# Mutating a minibinder against IscA

The site on IscA, an Fe-S cluster assembly iron-binding protein from Actinomycetes, posed a mixed chemical problem. A binder had to satisfy the backbone hydrogen bonds of an exposed strand, cover a hydrophobic surface beside it, and accommodate charges of both signs around the rim.

Target sequence: MLTLTQTAAAVIRDIEGRSDLPTGTGVRIAANADGGLDLELRPAPEAGDQVVDDAGAVLFLEADAAAMLDDKELDAAVDPAGSVRFAVTEQEQDGRPSDNGRPH

Starting minibinder, 78 residues: NPNEPGGVAIRIRLRFTKDGETLYVTLWVTVDGERRPFRMVLRAPKGFKFTVFDFLAILFSLLYLTLQIIYAVRRLRQ

Predicted starting complex, target first:
Amino acid sequence: MLTLTQTAAAVIRDIEGRSDLPTGTGVRIAANADGGLDLELRPAPEAGDQVVDDAGAVLFLEADAAAMLDDKELDAAVDPAGSVRFAVTEQEQDGRPSDNGRPH
Amino acid sequence: NPNEPGGVAIRIRLRFTKDGETLYVTLWVTVDGERRPFRMVLRAPKGFKFTVFDFLAILFSLLYLTLQIIYAVRRLRQ
């Protein structure tokens, strides 16, 4: 399951609060037919979405996206100027499953 | 097709070439019912390939930046 660091969750809550969308709004992530990803602010999950709620930061993961993000961690860093940068890493809990560090 | 309630909606599509060196990004921004597309191409430097990690980082960073710009513009217009 995708996890969020404390900083990433805080930034995502800020994003969702700025959208003027209803309570329960989350960021939806879905795989697309072009082999990439779509991201969209949505007021509710679609049927079959995996819902991640980490300290009020809400994500809706379409099934293929949920599989891609399984055992990943989303992190964010805020520099002294207030700029935000996101990064994704693998959760470090097992000693290299079948992924020998090659992304593809 | 969920149009967006509330006057601001953002959708970002990211796709890449099979070698992982070029990302195509389409950003749709809807403000008060007016939807506008923006397109950009990101190209990796030599020796660097985009990964799924980079996809998410780019998507969230663009989402954050786009919201900051929209609300800055709204503040100027009142």
């Amino acid at each position: 399951m995708l996890t969020l660091t404390q900083t990433a969750a805080a930034v995502i809550r800020d994003i969702e609060g700025r959208s003027d969308l209803p309570t329960g709004t989350g960021v939806r992530i879905a795989a697309n037919a072009d082999g990439g990803l779509d991201l969209e602010l949505r007021p509710a999950p679609e049927a079959g979405d995996q819902v991640v709620d980490d300290a009020g930061a809400v994500l809706f993961l379409e099934a293929d996206a949920a599989a891609m993000l399984d055992d990943k961690e989303l992190d964010a860093a805020v520099d002294p100027a207030g700029s935000v940068r996101f990064a994704v890493t693998e959760q470090e809990q097992d000693g290299r499953p079948s992924d020998n560090g090659r992304p593809h | 097709n969920p149009n967006e309630p509330g006057g601001v909606a953002i959708r970002i599509r990211l796709r890449f070439t099979k070698d992982g060196e070029t990302l195509y990004v389409t950003l749709w921004v809807t403000v008060d019912g007016e939807r506008r597309p923006f397109r950009m191409v990101l190209r990796a430097p030599k020796g660097f390939k985009f990964t799924v990690f980079d996809f998410l980082a780019i998507l969230f960073s663009l989402l954050y930046l786009t919201l900051q710009i929209i609300y800055a513009v709204r503040r100027l217009r009142q």

The binder paired its first strand with target residues L37 to L41 and laid its helix across the hydrophobic surface. Each round mutated the best design so far, called the incumbent. All structures and binding changes came from a computational model's assessment of each variant's interface, and none was measured.

1. The first round combined I to Q at position 12 with L to I at position 59. Binder I12 had shared a backbone hydrogen bond with target L39, and binder L59 had rested against target L37 and L39. For predicted binding, the pair was highly detrimental. The variant could not be placed reliably on the target, so its contacts were unknown, and neither mutation could be blamed alone.

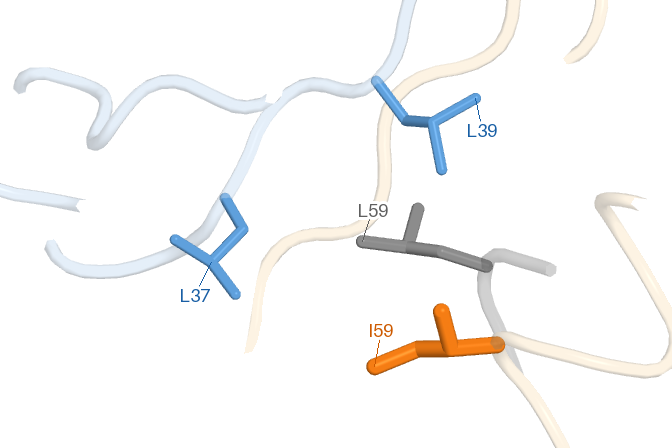
L to I at position 59 near target L37 and L39, overlaid on the starting pose, with the old side chain gray, the new one orange and target residues blue. These views use one predicted model apiece and draw its polar contacts as dashes; the discussion ignores those that don't recur across predictions.

2. Q to W at position 68 replaced a helix residue that only grazed target R18. After this mutation, the binder was expected to bind far more loosely. No dependable arrangement of the complex emerged, leaving no contacts to explain the result.

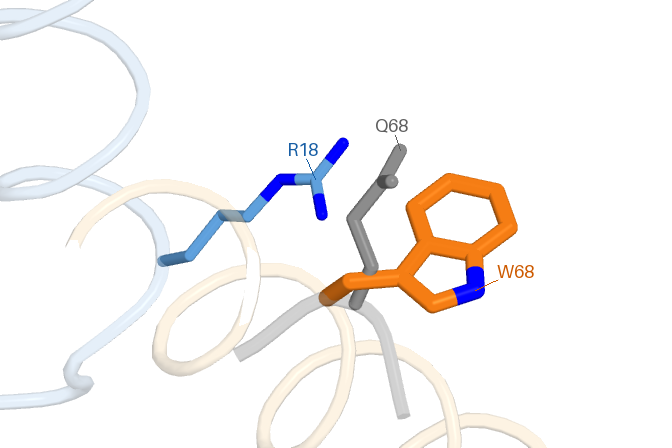
Q to W at position 68 near target R18, overlaid on the starting pose.

3. F to E at position 53 changed a helix residue lying against target K72, V88 and E90. Predicted binding was far better than the incumbent's, and this variant took its place. E53 still touched K72 and V88 and formed a salt bridge with K72, which probably outweighed repulsion from E90. Nearby, binder V52 gained contact with target M68, and binder L56 traded target L37 for L2.

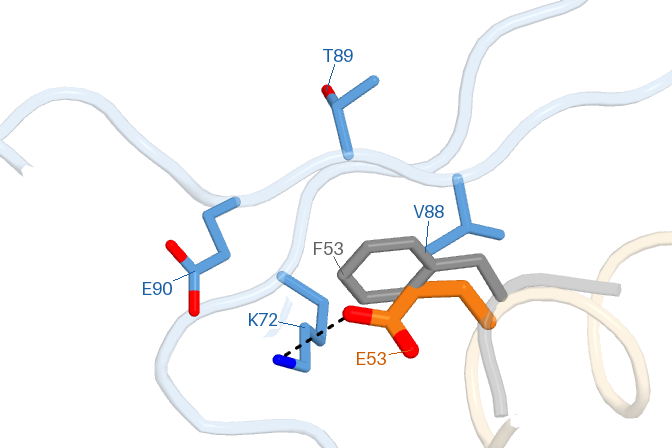
F to E at position 53, with target K72, V88, T89 and E90.

4. F to M at position 55 altered a helix residue touching target G36 and L37. As a result, modelled affinity was gained, and the mutation was carried forward. M55 touched the same residues, so the contacts gave no clear reason, though a flexible chain may have fitted there more easily than a rigid ring.

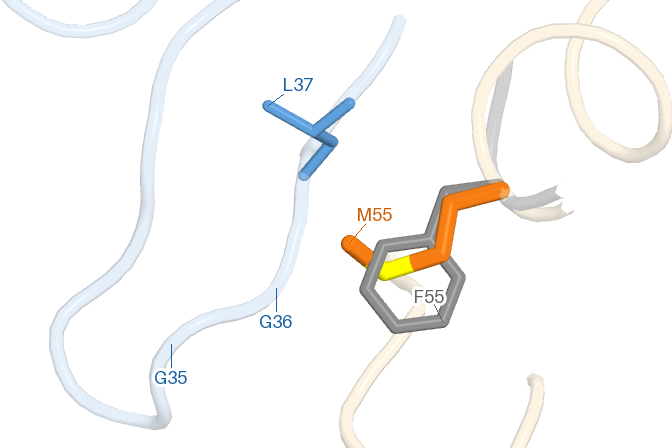
F to M at position 55, with target G35, G36 and L37.

5. L to Y at position 14 changed a strand residue whose backbone hydrogen-bonded to target N32 and L37. As far as computed binding went, this was very harmful. Y14 merely brushed target G36, L37 and D38, and the backbone bond from binder I10 to target L41 also disappeared. The larger ring probably disturbed the strand pairing.

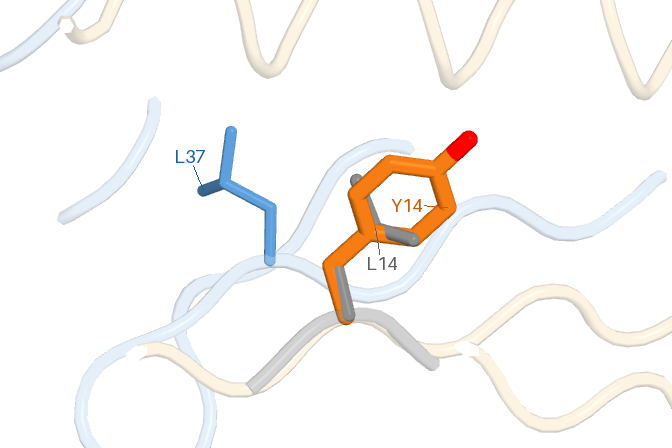
L to Y at position 14, with target L37.

6. L to F at position 59 enlarged a binder helix residue seated on target L37 and L39. Afterward, the binder was predicted to hold much more weakly. F59 kept both contacts and added target D38, while binder L56 lost target L2. The ring may have crowded the helix against the target strand.

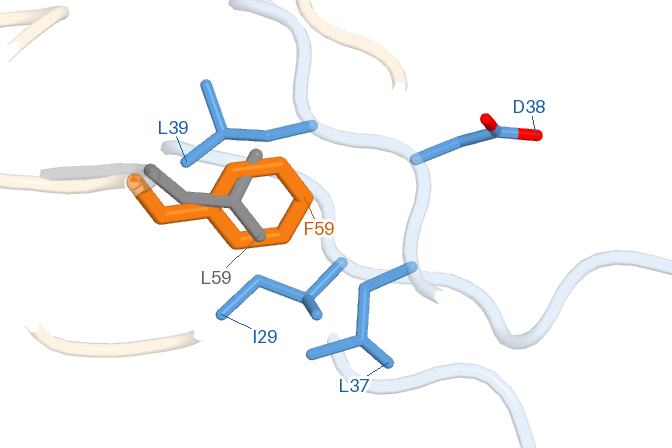
L to F at position 59, with target I29, L37, D38 and L39.

7. M to T at position 55 shortened the side chain covering target G36 and L37. Computed binding was worse than the incumbent's. T55 scarcely reached L37, suggesting that a short, polar, branched residue could not span the gap.

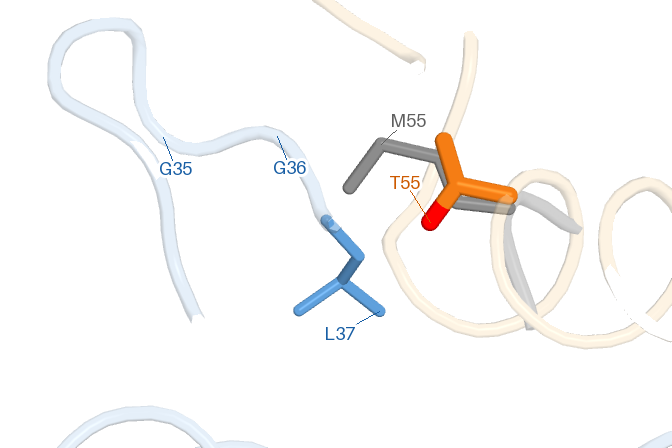
M to T at position 55, with target G35, G36 and L37.

8. I to W at position 12 replaced the strand residue that both hydrogen-bonded to target L39 and leaned on it. Much predicted affinity was lost as a result. W12 preserved both interactions, so these did not explain the loss. Several helix contacts shifted, hinting that the bulky indole altered how the binder sat.

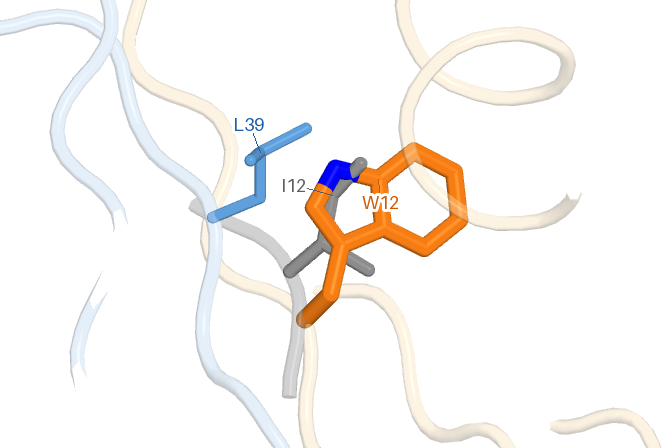
I to W at position 12, with target L39.

9. Y to W at position 71 changed a helix residue that touched target R18 and D20 and hydrogen-bonded to D20. For modelled binding, the mutation was neutral, and the incumbent stayed. W71 touched both residues without the hydrogen bond, which suggested that the bond was dispensable.

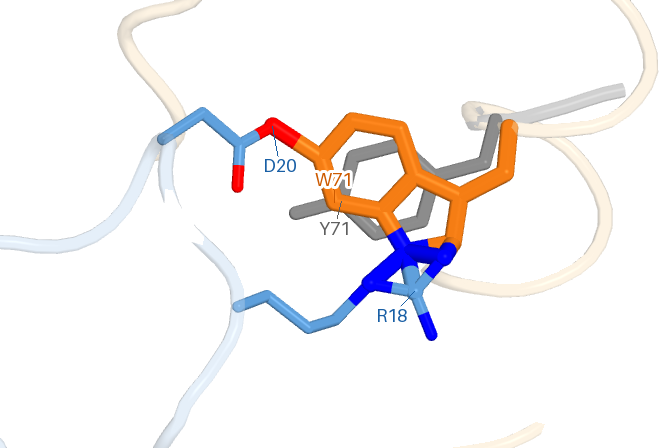
Y to W at position 71, with target R18 and D20.

10. E to D at position 53 shortened the acid that bridged to target K72 and touched V88. After the mutation, the binder was expected to bind as before, and E53 was retained. D53 kept both interactions and remained near target E90, so charge apparently mattered more than length.

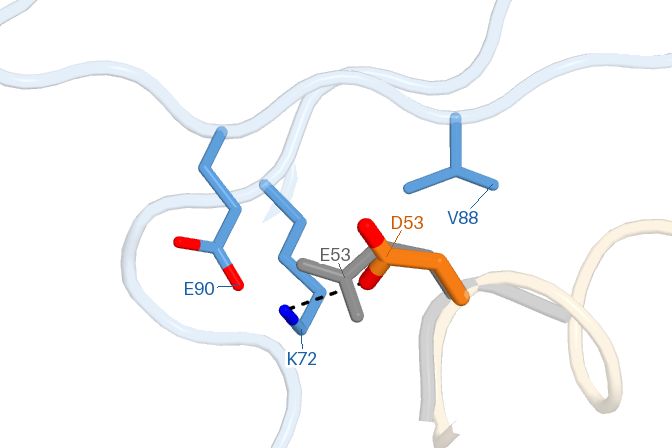
E to D at position 53, with target K72, V88 and E90.

11. This round paired L to F at position 56 with R to K at position 74, both in the helix. L56 had touched target L2, L69 and V88, while R74 had formed a salt bridge with target D20. Predicted binding was on par with that of the incumbent, which remained. F56 met target I29, L37, A65, M68 and L69, and K74 kept the bridge. One set of hydrophobic contacts seemingly substituted for another.

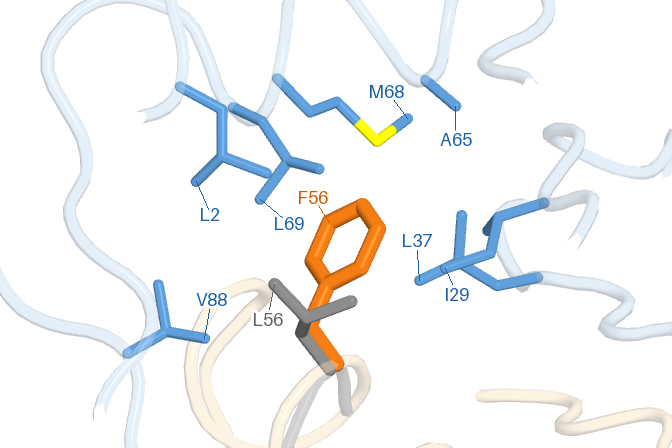
L to F at position 56, with target L2, I29, L37, A65, M68, L69 and V88.

12. L to F at position 59 returned alongside F to Y at position 60. Binder L59 had touched target L37 and L39, and F60 had occupied a pocket of target I12, V27, I29, L59, L74 and F86. Computed affinity fell sharply as a result. F59 touched only L39, while Y60 kept all its pocket partners except I29. Since F59 alone had already fared badly, the tyrosine's effect was unresolved.

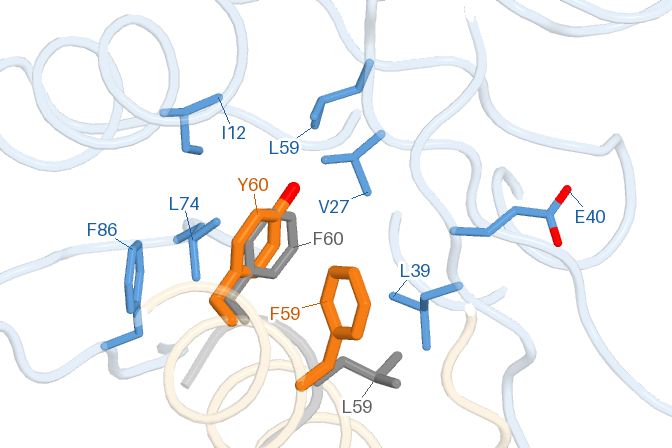
F to Y at position 60 and L to F at position 59, with target I12, V27, L39, L59, L74 and F86.

13. F to R at position 60 replaced the ring in that same hydrophobic pocket. In terms of predicted binding, this was strongly detrimental. The binder adopted a different pose, with R60 against target I15 and V84 and hydrogen-bonded to the backbone of G82. The cost of burying a charge probably kept arginine out of the pocket.

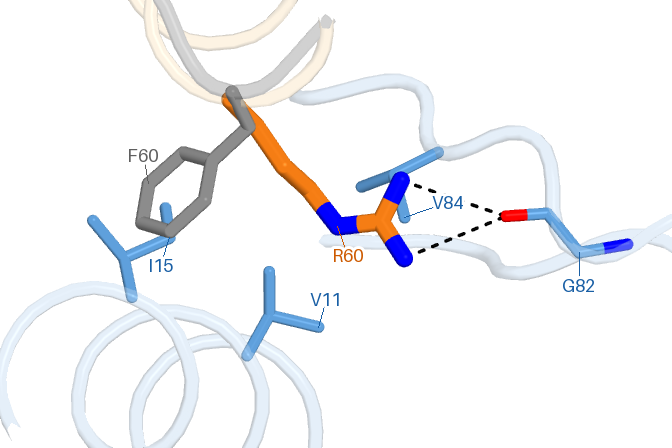
F to R at position 60, with target V11, I15, G82 and V84 and the incumbent overlaid on the variant's pose.

14. F to P at position 16 changed a first-strand residue resting on target G35. Afterward, the binder was predicted to bind tighter, and it became the incumbent. P16 covered target G35 and G36, although binder V52 and M55 lost target M68 and L37, respectively. Compact, rigid proline may have fitted more closely against the glycines.

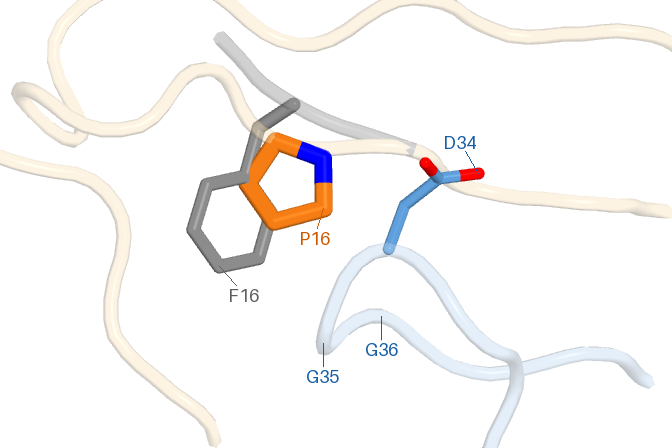
F to P at position 16, with target D34, G35 and G36.

15. P to Y at position 5 came with R to H at position 15. P5, in a loop, had no consistent target contact, while R15, in the strand, touched target D34. Modelled binding matched the incumbent's, and neither mutation was kept. Y5 only skimmed target D20, H15 stayed on D34, and binder R13 gained a salt bridge to D34. These peripheral changes apparently had little net effect.

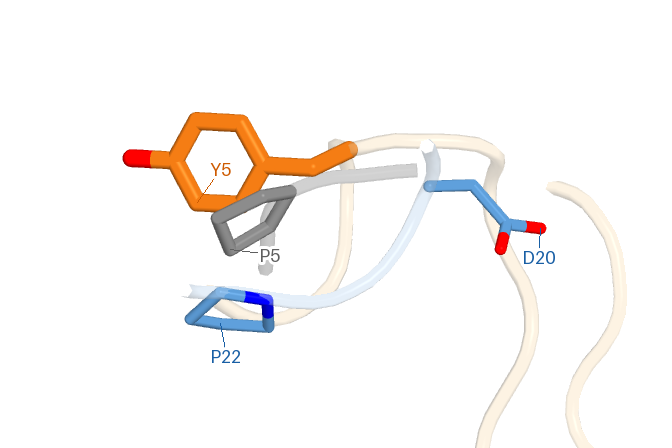
P to Y at position 5, with target D20 and P22.

16. R to K at position 11 exchanged a strand residue lying against target E40. Predicted affinity was neither gained nor lost, so R11 stayed. K11 held the same contact, and another long, positive side chain presumably served equally well beside this acid.

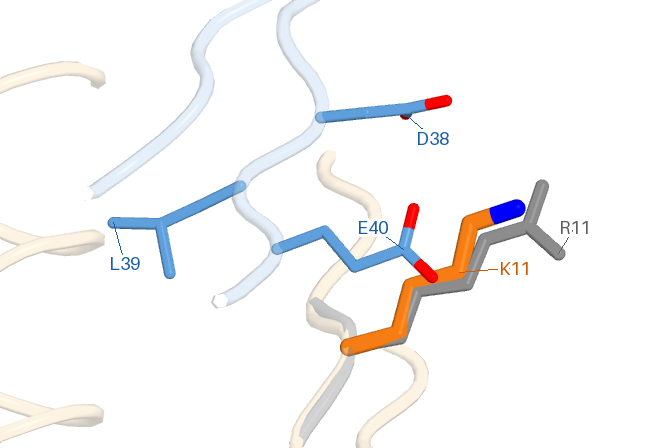
R to K at position 11, with target D38, L39 and E40.

17. F to L at position 60 shrank the residue contacting target I12, V27, I29, L59, L74 and F86. As far as computed binding went, this was neutral, and F60 remained. L60 touched target L39, L74 and F86, while binder L56 and A57 picked up target I29 and F86, respectively. Neighbors may have compensated for the smaller hydrophobic side chain.

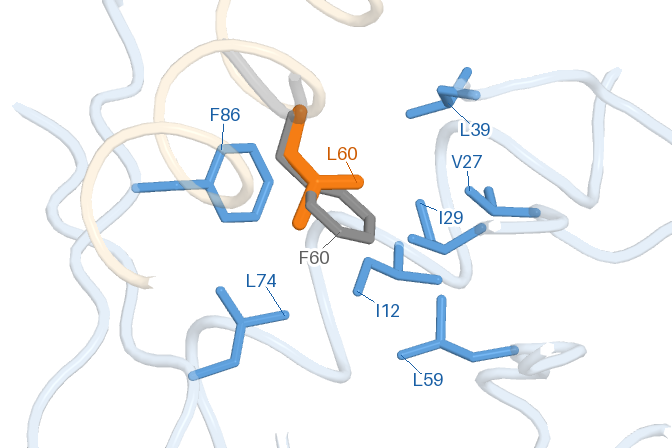
F to L at position 60, with target I12, V27, I29, L39, L59, L74 and F86.

18. A to M at position 57 accompanied F to V at position 60. In the helix, A57 had lightly brushed target F86, A87 and V88, and F60 had filled the pocket. With both mutations, the binder was expected to bind as before, and the incumbent stood. V60 reached only target L74 and F86, while M57 settled on F86, possibly offsetting the lost bulk.

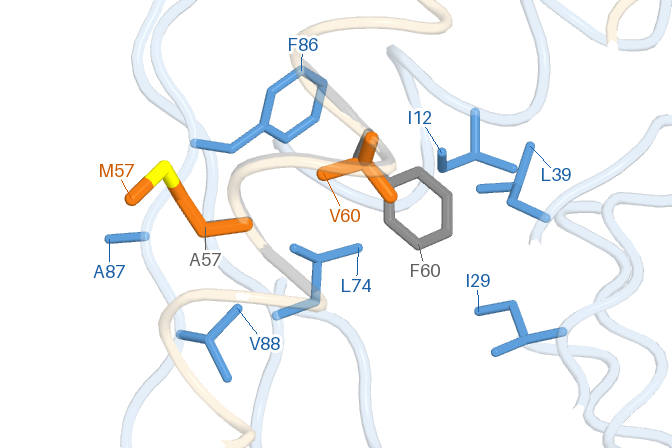
F to V at position 60 and A to M at position 57, with target I12, I29, L39, L74, F86, A87 and V88.

19. P to R at position 37 was combined with Y to D at position 71. Binder P37, in the third strand, had no lasting target contact, while Y71 touched target R18 and hydrogen-bonded to D20. Predicted binding was better than the incumbent's, and both mutations were kept. R37 likewise made no lasting contact, and D71 formed a salt bridge with R18 despite lying near D20. Binder V8 gained a backbone hydrogen bond to target D20 and contact with L21. These interactions plausibly helped, but neither mutation was tested alone.

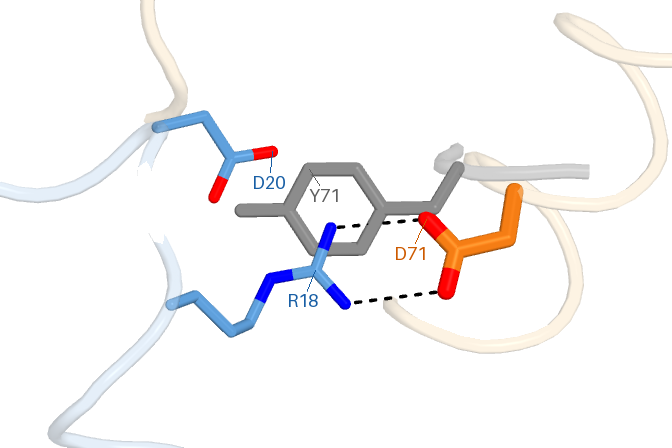
Y to D at position 71, with target R18 and D20.

The best design overall came from round 19. It carried P16, R37, E53, M55 and D71, and its confidently modelled interface was predicted to bind far better than the starting one.

Final sequence: NPNEPGGVAIRIRLRPTKDGETLYVTLWVTVDGERRRFRMVLRAPKGFKFTVEDMLAILFSLLYLTLQIIDAVRRLRQ

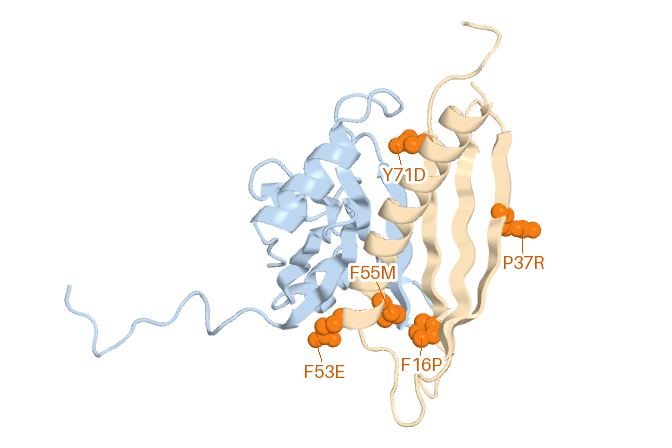
The final complex, with the target pale blue, the binder pale orange and side chains that differ from the start as orange spheres.

The predictions favored a binder whose strand positions 10, 12 and 14 paired with the backbone of target L41, L39 and L37. Medium aliphatic side chains suited positions 12 and 14, while arginines at 11, 13 and 15 faced target acids, with lysine tolerated at 11. Near the target's glycines, proline was preferred at 16 and methionine at 55.

Along the helix, binder positions 56, 59, 60, 63, 64 and 67 covered the hydrophobic surface. The predictions favored leucine at 59 and a nonpolar residue at 60, where phenylalanine and leucine did equally well. At the rim, they favored an acid at 53 opposite target K72 and, at least together with R37, aspartate at 71 opposite target R18. They argued against large aromatics at 12, 14, 59 and 68, threonine at 55, and arginine at the pocket position, 60.